Designing a minibinder for proteasome lid subunit RPN8/RPN11

The target is proteasome lid subunit RPN8/RPN11 from Actinomadura, possibly a single domain of it: MLTIERAIVDKIIAHARADHPDEACGIVAGPEGSDRPARFIPMTNAERSPTYHSFDNDEWFRVANEMFDNDEEMIVHYHSHTSTEAYPSRTDLDYLRSSLADPRVHRVIVSTQAPDEVEFRSYLLVDGEPVEEEVQIVESYG

The starting design is: SRLRSFLYFAILSFNDEGFEEAMAELIEEMDDLSDEEARERFRAIIERYMDEEDARRSLEVFDRYQNR

In silico complex, binder last:
Amino acid sequence: MLTIERAIVDKIIAHARADHPDEACGIVAGPEGSDRPARFIPMTNAERSPTYHSFDNDEWFRVANEMFDNDEEMIVHYHSHTSTEAYPSRTDLDYLRSSLADPRVHRVIVSTQAPDEVEFRSYLLVDGEPVEEEVQIVESYG
Amino acid sequence: SRLRSFLYFAILSFNDEGFEEAMAELIEEMDDLSDEEARERFRAIIERYMDEEDARRSLEVFDRYQNR
């Protein structure tokens, strides 16, 4: 189950809507070992090309150093689909396999194909396969 | 570990299937490696896939996470 503050869900959806029809991506960092997404970090999308480019290396270095300095880790990875549902594609599965060795990272997919009704779904890896999990939206973590 | 979490994040820095496979292999094997062996494995990967400046910066971040 992903437990996540509404304010963070709203920021993820806003990023996906703003970048539409281009796909958005980013992460949500949180305190190490907490499983609690706390800090929204939008990132520059490489268009999920299989070739190397479109990564802003300065952005990656900044984020890695910030997480170290803040005693944080990646809790959520998110990306958007602009013309398909919030479900992993074949390309998404290949990408997730490359990052799949950490079962604690929640993989959020947002779909903007229906602009009035944005889908927000979350997946965890179970034996190397993404399994949809329940999303519990809260106003604060307490 | 924080180093393990960093390595997962590093996979996202370079969208290349070979890089991703090499990094995943390191993550799987790292508990059987000394700190120096893990560092050399990481250095060899990033030097193969990144330019000299980016590889050096990546190794600096790795060293921060490993020395915690």

All the structures and changes in binding described here are computed predictions, not measurements.

What happens when the binder's loop residues are changed, Phe14 to Met and Arg68 to Tyr? They only graze target Tyr52 and Glu32, respectively. The mutant ranks about the same, so the starting design remains the working design. Tyr68 lies against target Phe68 and hydrogen bonds to Asp71, while Met14 finds no lasting partner. New contacts alone need not improve a design.

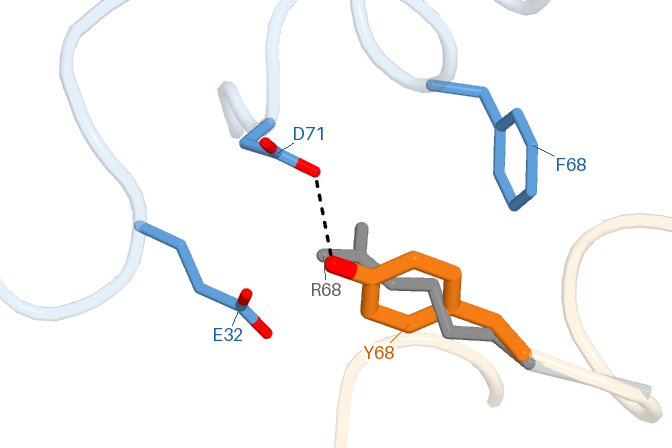
Arg68 to Tyr near target Glu32, Phe68 and Asp71, with the old side chain gray, the new one orange and target residues blue. These views use one predicted model apiece and draw its polar contacts as dashes; some don't hold up in repeat predictions, and the text doesn't count them.

How does the binder fare with Tyr8 to Ile, Phe9 to Leu, Ile11 to Arg and Arg64 to His? In helix 1, Tyr8 rests on target Ala101 and Asp102, Phe9 sits among target Ile27, Trp60, Val63, Ala64, Met67 and Met74, and Ile11 has no regular partner. In helix 4, Arg64 engages target Asn65, Phe68 and Asp69. Predicted affinity is far lower, and the mutant cannot be placed reliably on the target. Disturbing both helices may remove too much support.

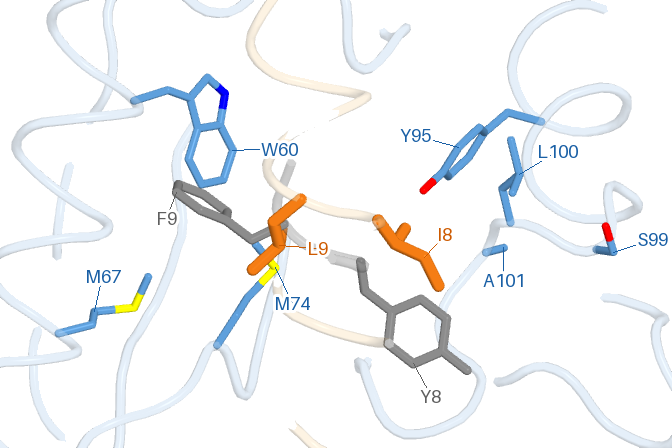
Phe9 to Leu and Tyr8 to Ile, with target Trp60, Met67, Met74, Leu100 and Ala101.

What about Ser13 to Ala with Phe14 to Ala? Ser13, in helix 1, touches target Trp60, and Phe14 skims target Tyr52. The ranking is essentially unchanged, and the working design stays. Ala13 still meets the tryptophan and Ala14 has no stable contact, suggesting that neither the hydroxyl nor the ring contributes much here.

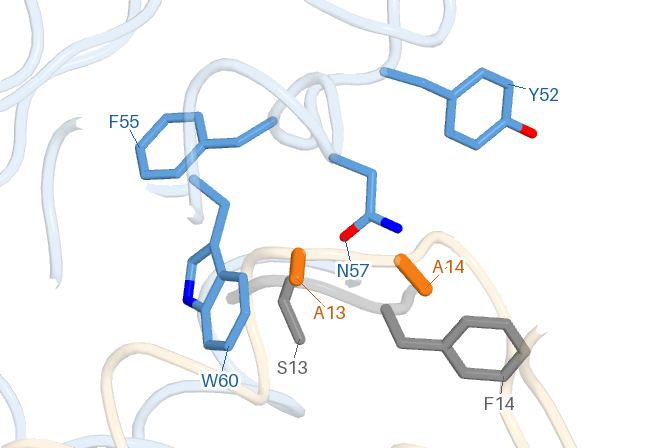
Ser13 to Ala and Phe14 to Ala, with target Tyr52, Phe55, Asn57 and Trp60.

What follows from Ser5 to Tyr, Tyr8 to Gln, Asn15 to Tyr and Asp54 to Tyr? Ser5 hydrogen bonds to target Glu73, Tyr8 covers target Ala101 and Asp102, and loop residue Asn15 brushes target Ser49, Thr51 and Tyr52. Asp54, in helix 4, hydrogen bonds to target Asn57 and touches Phe61. The combination is computed to be strongly unfavorable and is dropped. Tyr5 reaches target Met67 and Met74, Tyr15 meets target Tyr52, and Tyr54 keeps its neighbors without the hydrogen bond. Gln8 loses target Ala101 and Phe9 loses target Ile27, so added bulk may unsettle helix 1.

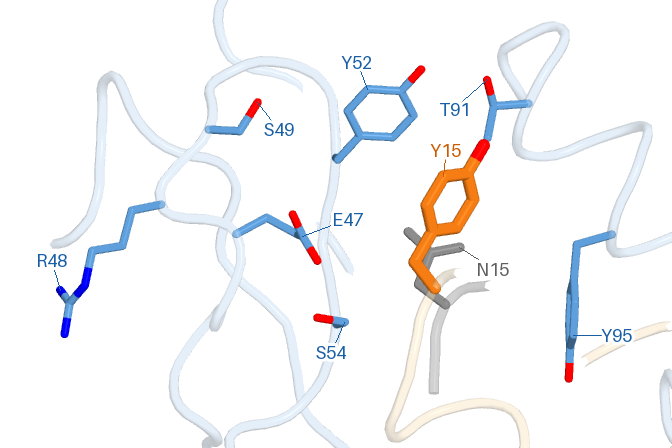
Asn15 to Tyr, with target Ser49, Tyr52, Ser54, Thr91 and Tyr95.

What is the effect of Leu12 to Asp with Asn15 to Ala? Leu12, in helix 1, leans on target Met74, while Asn15 has only glancing contacts. This mutant ranks higher and becomes the working design. Asp12 touches target Met74 and His77, hydrogen bonds to Tyr95 and forms a salt bridge with Arg107. Ala15 stays peripheral, and Ser13 gains a backbone hydrogen bond with target Phe55. The carboxylate probably satisfies polar groups that leucine cannot, although the two substitutions are not tested apart.

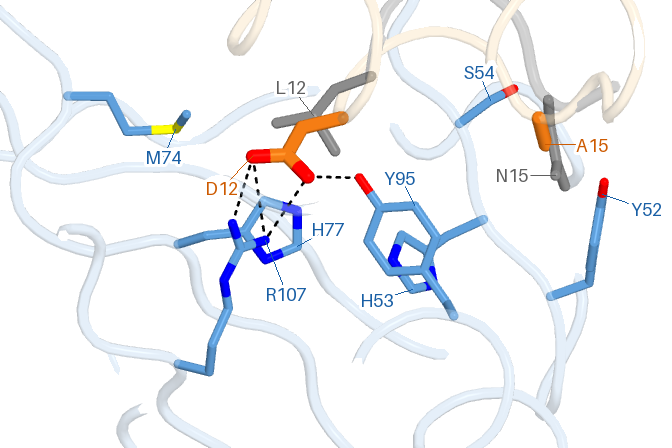
Leu12 to Asp and Asn15 to Ala, with target His53, Ser54, Met74, His77, Tyr95 and Arg107.

How do Ser5 to Arg and Ser13 to Met compare? Ser5 now hydrogen bonds to target Glu73 and Arg104, and Ser13 to target Trp60 and the Phe55 backbone. Predicted affinity is much lower, so both serines stay. Arg5 forms salt bridges with target Glu73 and Asp102 but approaches the like charge of Arg104. Met13 reaches target Met43 and loses the backbone bond, while Phe9 loses target Ile27 and Phe55. Repulsion and crowding could both contribute.

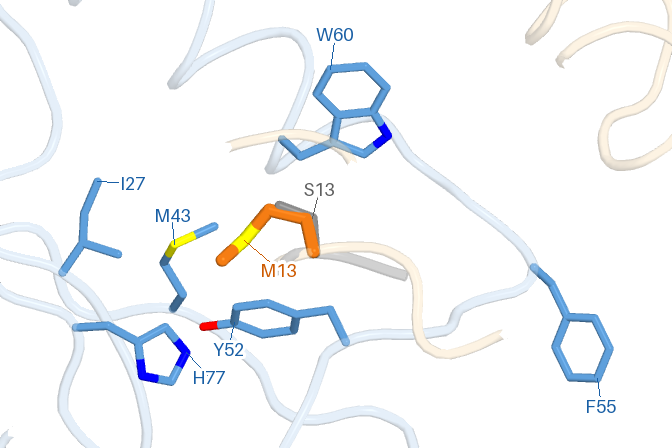
Ser13 to Met, with target Ile27, Met43, Phe55 and Trp60.

What does helix 4 make of Ser58 to Phe and Arg64 to Met? Ser58 touches target Trp60. Arg64 hydrogen bonds to target Asn65, lies along Phe68 and forms a salt bridge with Asp69. The mutant ranks far lower and is set aside. Phe58 contacts target Trp60 and Phe61, and Met64 still touches target Asn65 and Phe68 but makes neither polar bond. Extra hydrophobic contact apparently does not compensate.

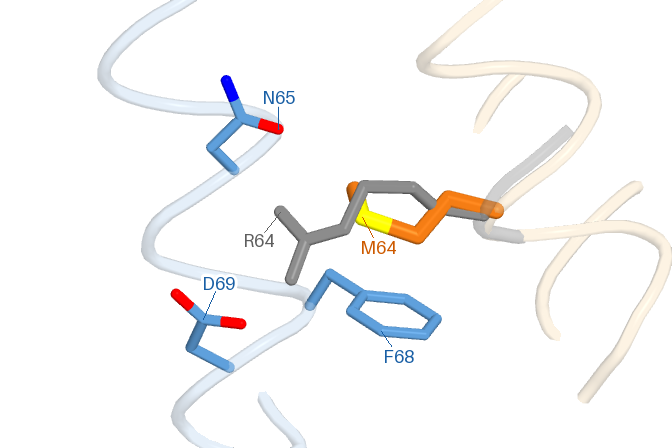
Arg64 to Met, with target Asn65, Phe68 and Asp69.

What comes of Arg2 to Ala, Ser13 to Ala, Glu20 to Gln and Phe42 to Tyr? Arg2 rests against target Glu32, and Ser13 against target Phe55 and Trp60. Glu20, in helix 2, grazes target Tyr95 and Leu100, and Phe42, in helix 3, has no steady partner. The set is computed to be favorable and joins the working design. Ala13 keeps the backbone bond, Gln20 settles on target Leu100, and Tyr42 just reaches target Trp60. Ala2 largely leaves target Glu32, which now pairs with binder Arg68. Shedding a charge beside the leucine may help, but no single substitution can be credited.

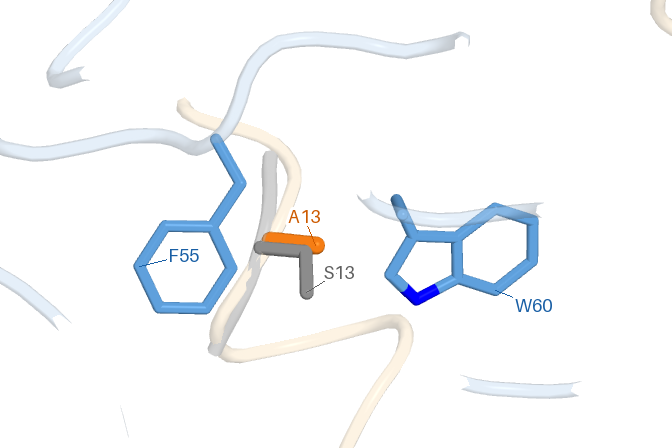
Ser13 to Ala, with target Phe55 and Trp60.

What if helix 4 takes Arg64 to Gln and Tyr65 to Lys? Arg64 holds target Asn65, Phe68 and Asp69, while Tyr65 lies on target Phe68 and hydrogen bonds to the backbone there and at Ala64. Predicted affinity falls sharply, and neither is kept. Gln64 has no lasting contact, and Lys65 touches target Phe68 without the backbone bonds. This patch seems to need the arginine's reach and charge, the tyrosine's ring and hydroxyl, or both.

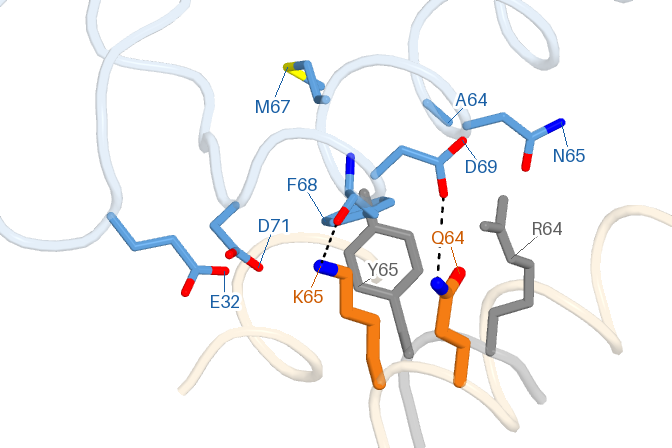
Tyr65 to Lys and Arg64 to Gln, with target Ala64, Asn65, Phe68 and Asp69.

How does the design respond to Ala2 to Tyr and Val61 to Gln? Ala2 brushes target Glu32, and Val61, in helix 4, brushes target Phe61, Ala64 and Asn65. The pair ranks much lower and is discarded. Gln61 hydrogen bonds to target Asn65 and the Phe61 backbone. Tyr2 lies against target Glu32 and Asp71, while binder Arg68 loses its salt bridge to the former and close contact with the latter. The tyrosine may be displacing a more useful partner.

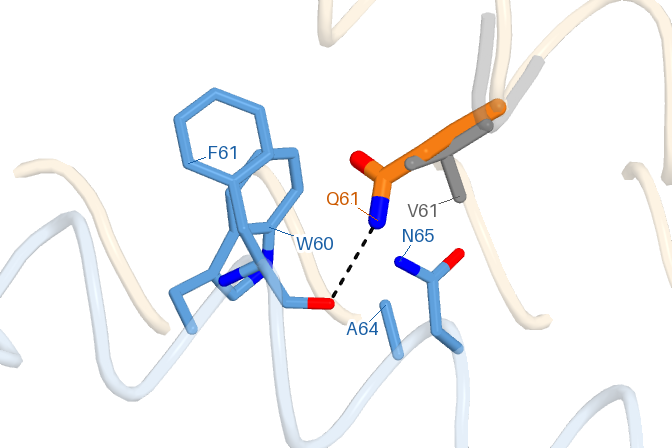
Val61 to Gln, with target Trp60, Phe61, Ala64 and Asn65.

What is the result of Phe14 to Ala with Asp16 to Gln? In this loop, Phe14 now rests on target Asn57 and Trp60, and Asp16 has no regular partner. Predicted affinity is higher, and both enter the working design. Ala14 only grazes target Ser54, Gln16 remains free, and binder Met50 gains contact with target Phe61. The contacts do not clearly explain the gain. Ala14 was part of a neutral mutant earlier, so its changed surroundings or the loss of charge at 16 may matter.

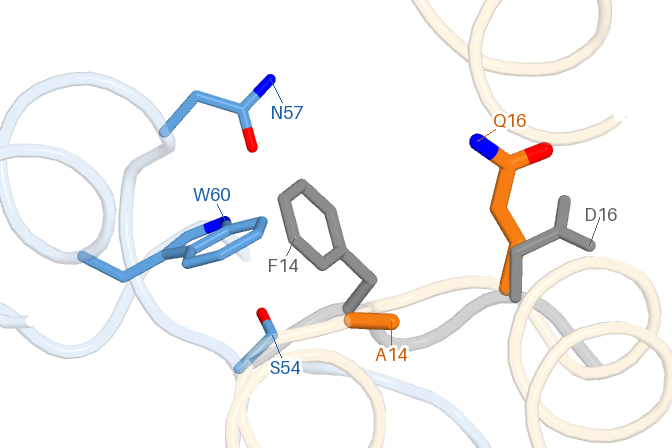
Phe14 to Ala and Asp16 to Gln, with target Ser54, Asn57 and Trp60.

Where do Ala15 to Tyr and Arg68 to Leu lead? Ala15 skims the target loop around Ser49, while Arg68 forms salt bridges with target Glu32 and Asp71 and touches Phe68. The mutant ranks far below the working design, which stands. Tyr15 meets target Tyr52, Thr91 and Tyr95, but Leu68 loses hold of the target. The missing salt bridges are a plausible cause, and had not yet formed when Tyr68 was tolerated.

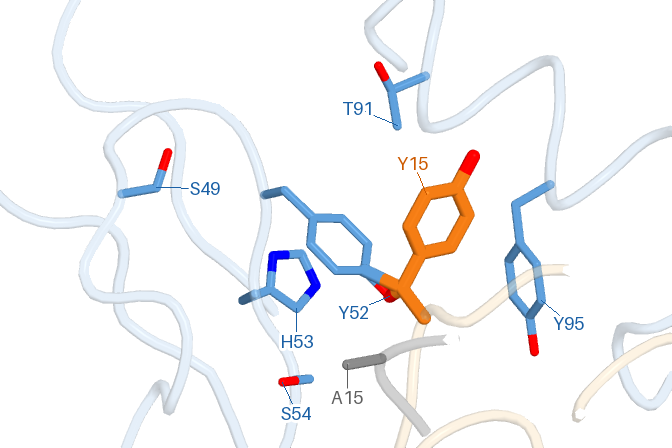
Ala15 to Tyr, with target Ser49, Tyr52, Thr91 and Tyr95.

What do Tyr8 to His and Asp54 to Asn do? Tyr8 covers target Ala101 and Asp102. Asp54 hydrogen bonds to target Asn57 and touches Phe61, close to the like charge of target Asp58. The pair is computed to be highly unfavorable and is not retained. His8 only grazes target Leu100, and Asn54 keeps target Phe61 but loses the hydrogen bond. Any relief from repulsion seems to be outweighed by these losses.

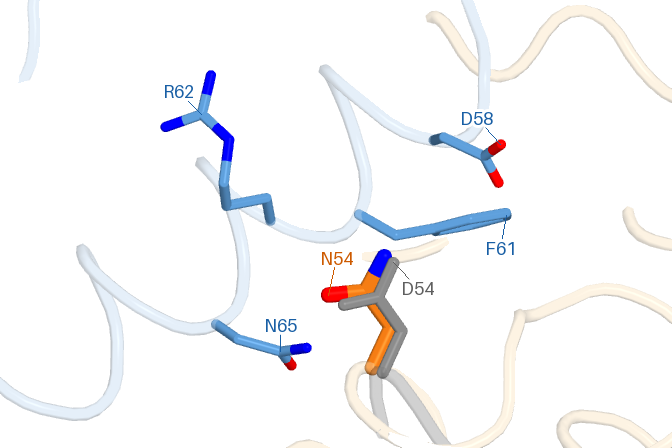
Asp54 to Asn, with the old binder laid onto the new pose beside target Asp58, Phe61, Arg62 and Asn65.

What happens with Asp12 to Gly, Asp54 to Phe, Val61 to Ser and Arg64 to Ser? Asp12 bonds to target Tyr95 and Arg107, Asp54 to target Asn57, and Arg64 to target Asn65 and Asp69, while Val61 has only light contacts. The mutant ranks far lower and is dropped. No dependable binding geometry emerges, perhaps because polar anchors vanish from both helices and glycine tends to destabilize a helix.

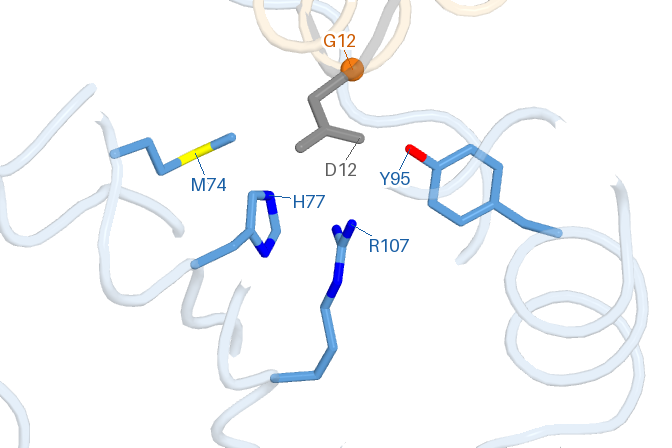
Asp12 to Gly, with target Met74, His77, Tyr95 and Arg107.

How does Phe9 to Tyr with Asp54 to Arg turn out? Phe9 fills the hydrophobic pocket lined by target Ile27, Phe55, Trp60, Val63, Ala64, Met67 and Met74, and Asp54 bonds to target Asn57. Predicted affinity is far lower, leaving the working design unchanged. Arg54 trades that bond for a salt bridge with target Asp58. Tyr9 hydrogen bonds to the target's Met74 backbone but loses Ile27, Phe55, Val63 and Ala64. Its hydroxyl probably draws the ring away from much of the pocket.

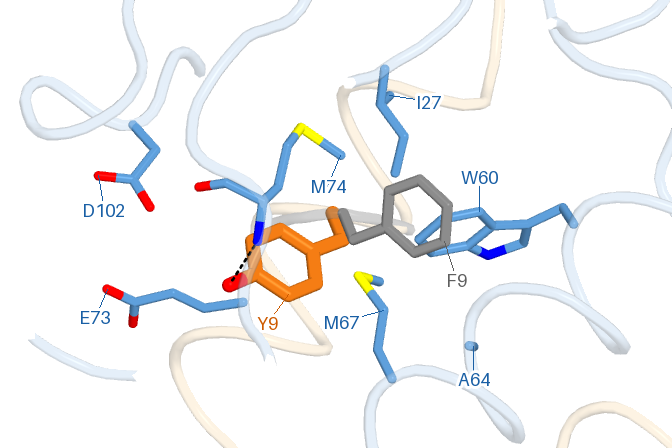
Phe9 to Tyr, with target Ile27, Trp60, Ala64, Met67, Glu73 and Met74.

What if helix 1 takes Ser5 to Ala, Phe9 to Ala, Ala10 to Met and Asp12 to Ser? Ser5 bonds to target Glu73 and Arg104, Phe9 occupies the pocket, Ala10 touches target Trp60, and Asp12 bonds to target Tyr95 and Arg107. These substitutions are computed to be very unfavorable and are discarded. The binder shifts, bringing Ala9 to target Phe68 and Met10 to target Phe61 and Ala64, while Ala5 and Ser12 make only faint contact. The smaller side chains likely cannot hold the helix in register.

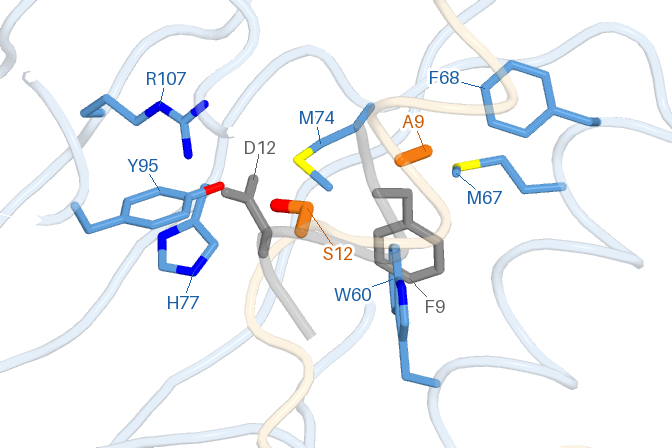
Phe9 to Ala and Asp12 to Ser, with target Trp60, Met67, Phe68, Met74, Tyr95 and Arg107.

What about Phe9 to Asn together with Asp12 to Asn? Phe9 sits in the pocket, and Asp12 pairs with target Arg107 beside His77 and Tyr95. The mutant ranks much lower, so both originals remain. Asn9 retains only target Trp60 and Met74. Asn12 hydrogen bonds to target Tyr95 and Arg107 but cannot form a salt bridge. An amide appears to supply neither the pocket's hydrophobic bulk nor the arginine's countercharge.

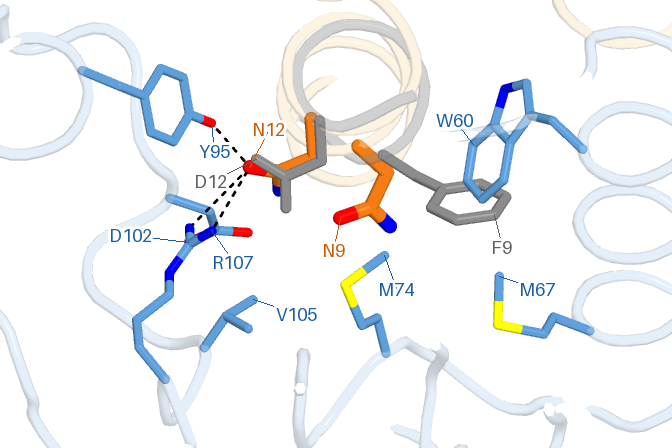
Phe9 to Asn and Asp12 to Asn, with target Trp60, Met67, Met74, Tyr95 and Arg107.

How do Ala13 to Leu and Val61 to Ile affect the design? Ala13 nestles against target Phe55 and Trp60, bonding backbone to backbone with Phe55, and Val61 grazes target Phe61, Ala64 and Asn65. Predicted affinity drops steeply, and neither is adopted. Ile61 presses more closely on those neighbors, but Leu13 exchanges target Phe55 for Asn57. As with methionine, a larger side chain at 13 probably holds the backbones apart.

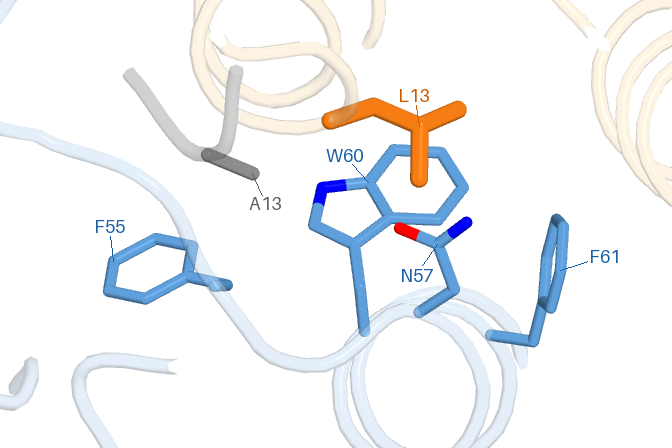
Ala13 to Leu, with target Phe55, Asn57, Trp60 and Phe61.

What results from Asp12 to Asn with Ala13 to Val? Asp12 bonds to target Tyr95 and Arg107, and Ala13 to the target's Phe55 backbone. The mutant ranks far lower and is not kept. Asn12 hydrogen bonds to target His77 and takes over the backbone bond, abandoning Tyr95 and Arg107, while Val13 touches only target Trp60. Lost charge and added branching may both disturb the local fit.

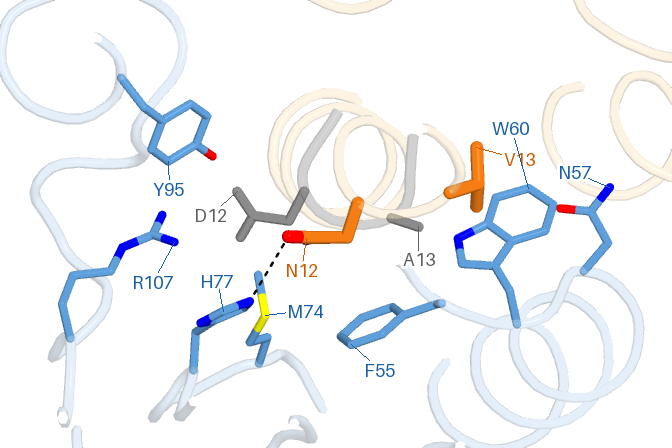
Asp12 to Asn and Ala13 to Val, with target Phe55, Trp60, His77, Tyr95 and Arg107.

The best design carries Arg2 to Ala, Leu12 to Asp, Ser13 to Ala, Phe14 to Ala, Asn15 to Ala, Asp16 to Gln, Glu20 to Gln and Phe42 to Tyr. It ranks far higher than the starting design, and its interface is predicted with confidence.

Its sequence is: SALRSFLYFAIDAAAQEGFQEAMAELIEEMDDLSDEEARERYRAIIERYMDEEDARRSLEVFDRYQNR

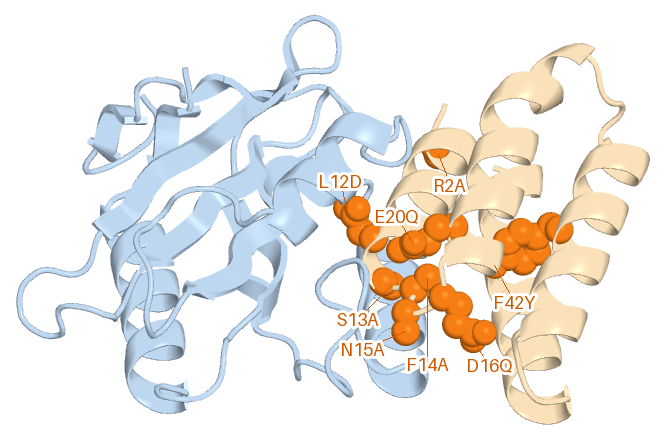
The whole final complex, with the target pale blue, the binder pale orange and side chains that differ from the start as orange spheres.

What does this target want from a binder? Every mutant combines substitutions, so individual preferences are inferences. On helix 1, the predictions favor phenylalanine at 9 for the target's pocket around Trp60, Met67 and Met74, aspartate at 12 for target Tyr95 and Arg107, and alanine or serine at 13 to let the backbone approach target Phe55. Ser5 and Tyr8 support these, facing target Glu73 and Ala101, respectively.

On helix 4 and the tail, they favor Asp54 for target Asn57, Arg64 for target Asn65 and Asp69, Tyr65 against target Phe68, and Arg68 for target Glu32 and Asp71. They weigh against polar or smaller residues at 9, losing the charge at 12 or 64, and extra bulk at 2, 5, 13, 15 or 61, especially where a new contact comes at the expense of an established one.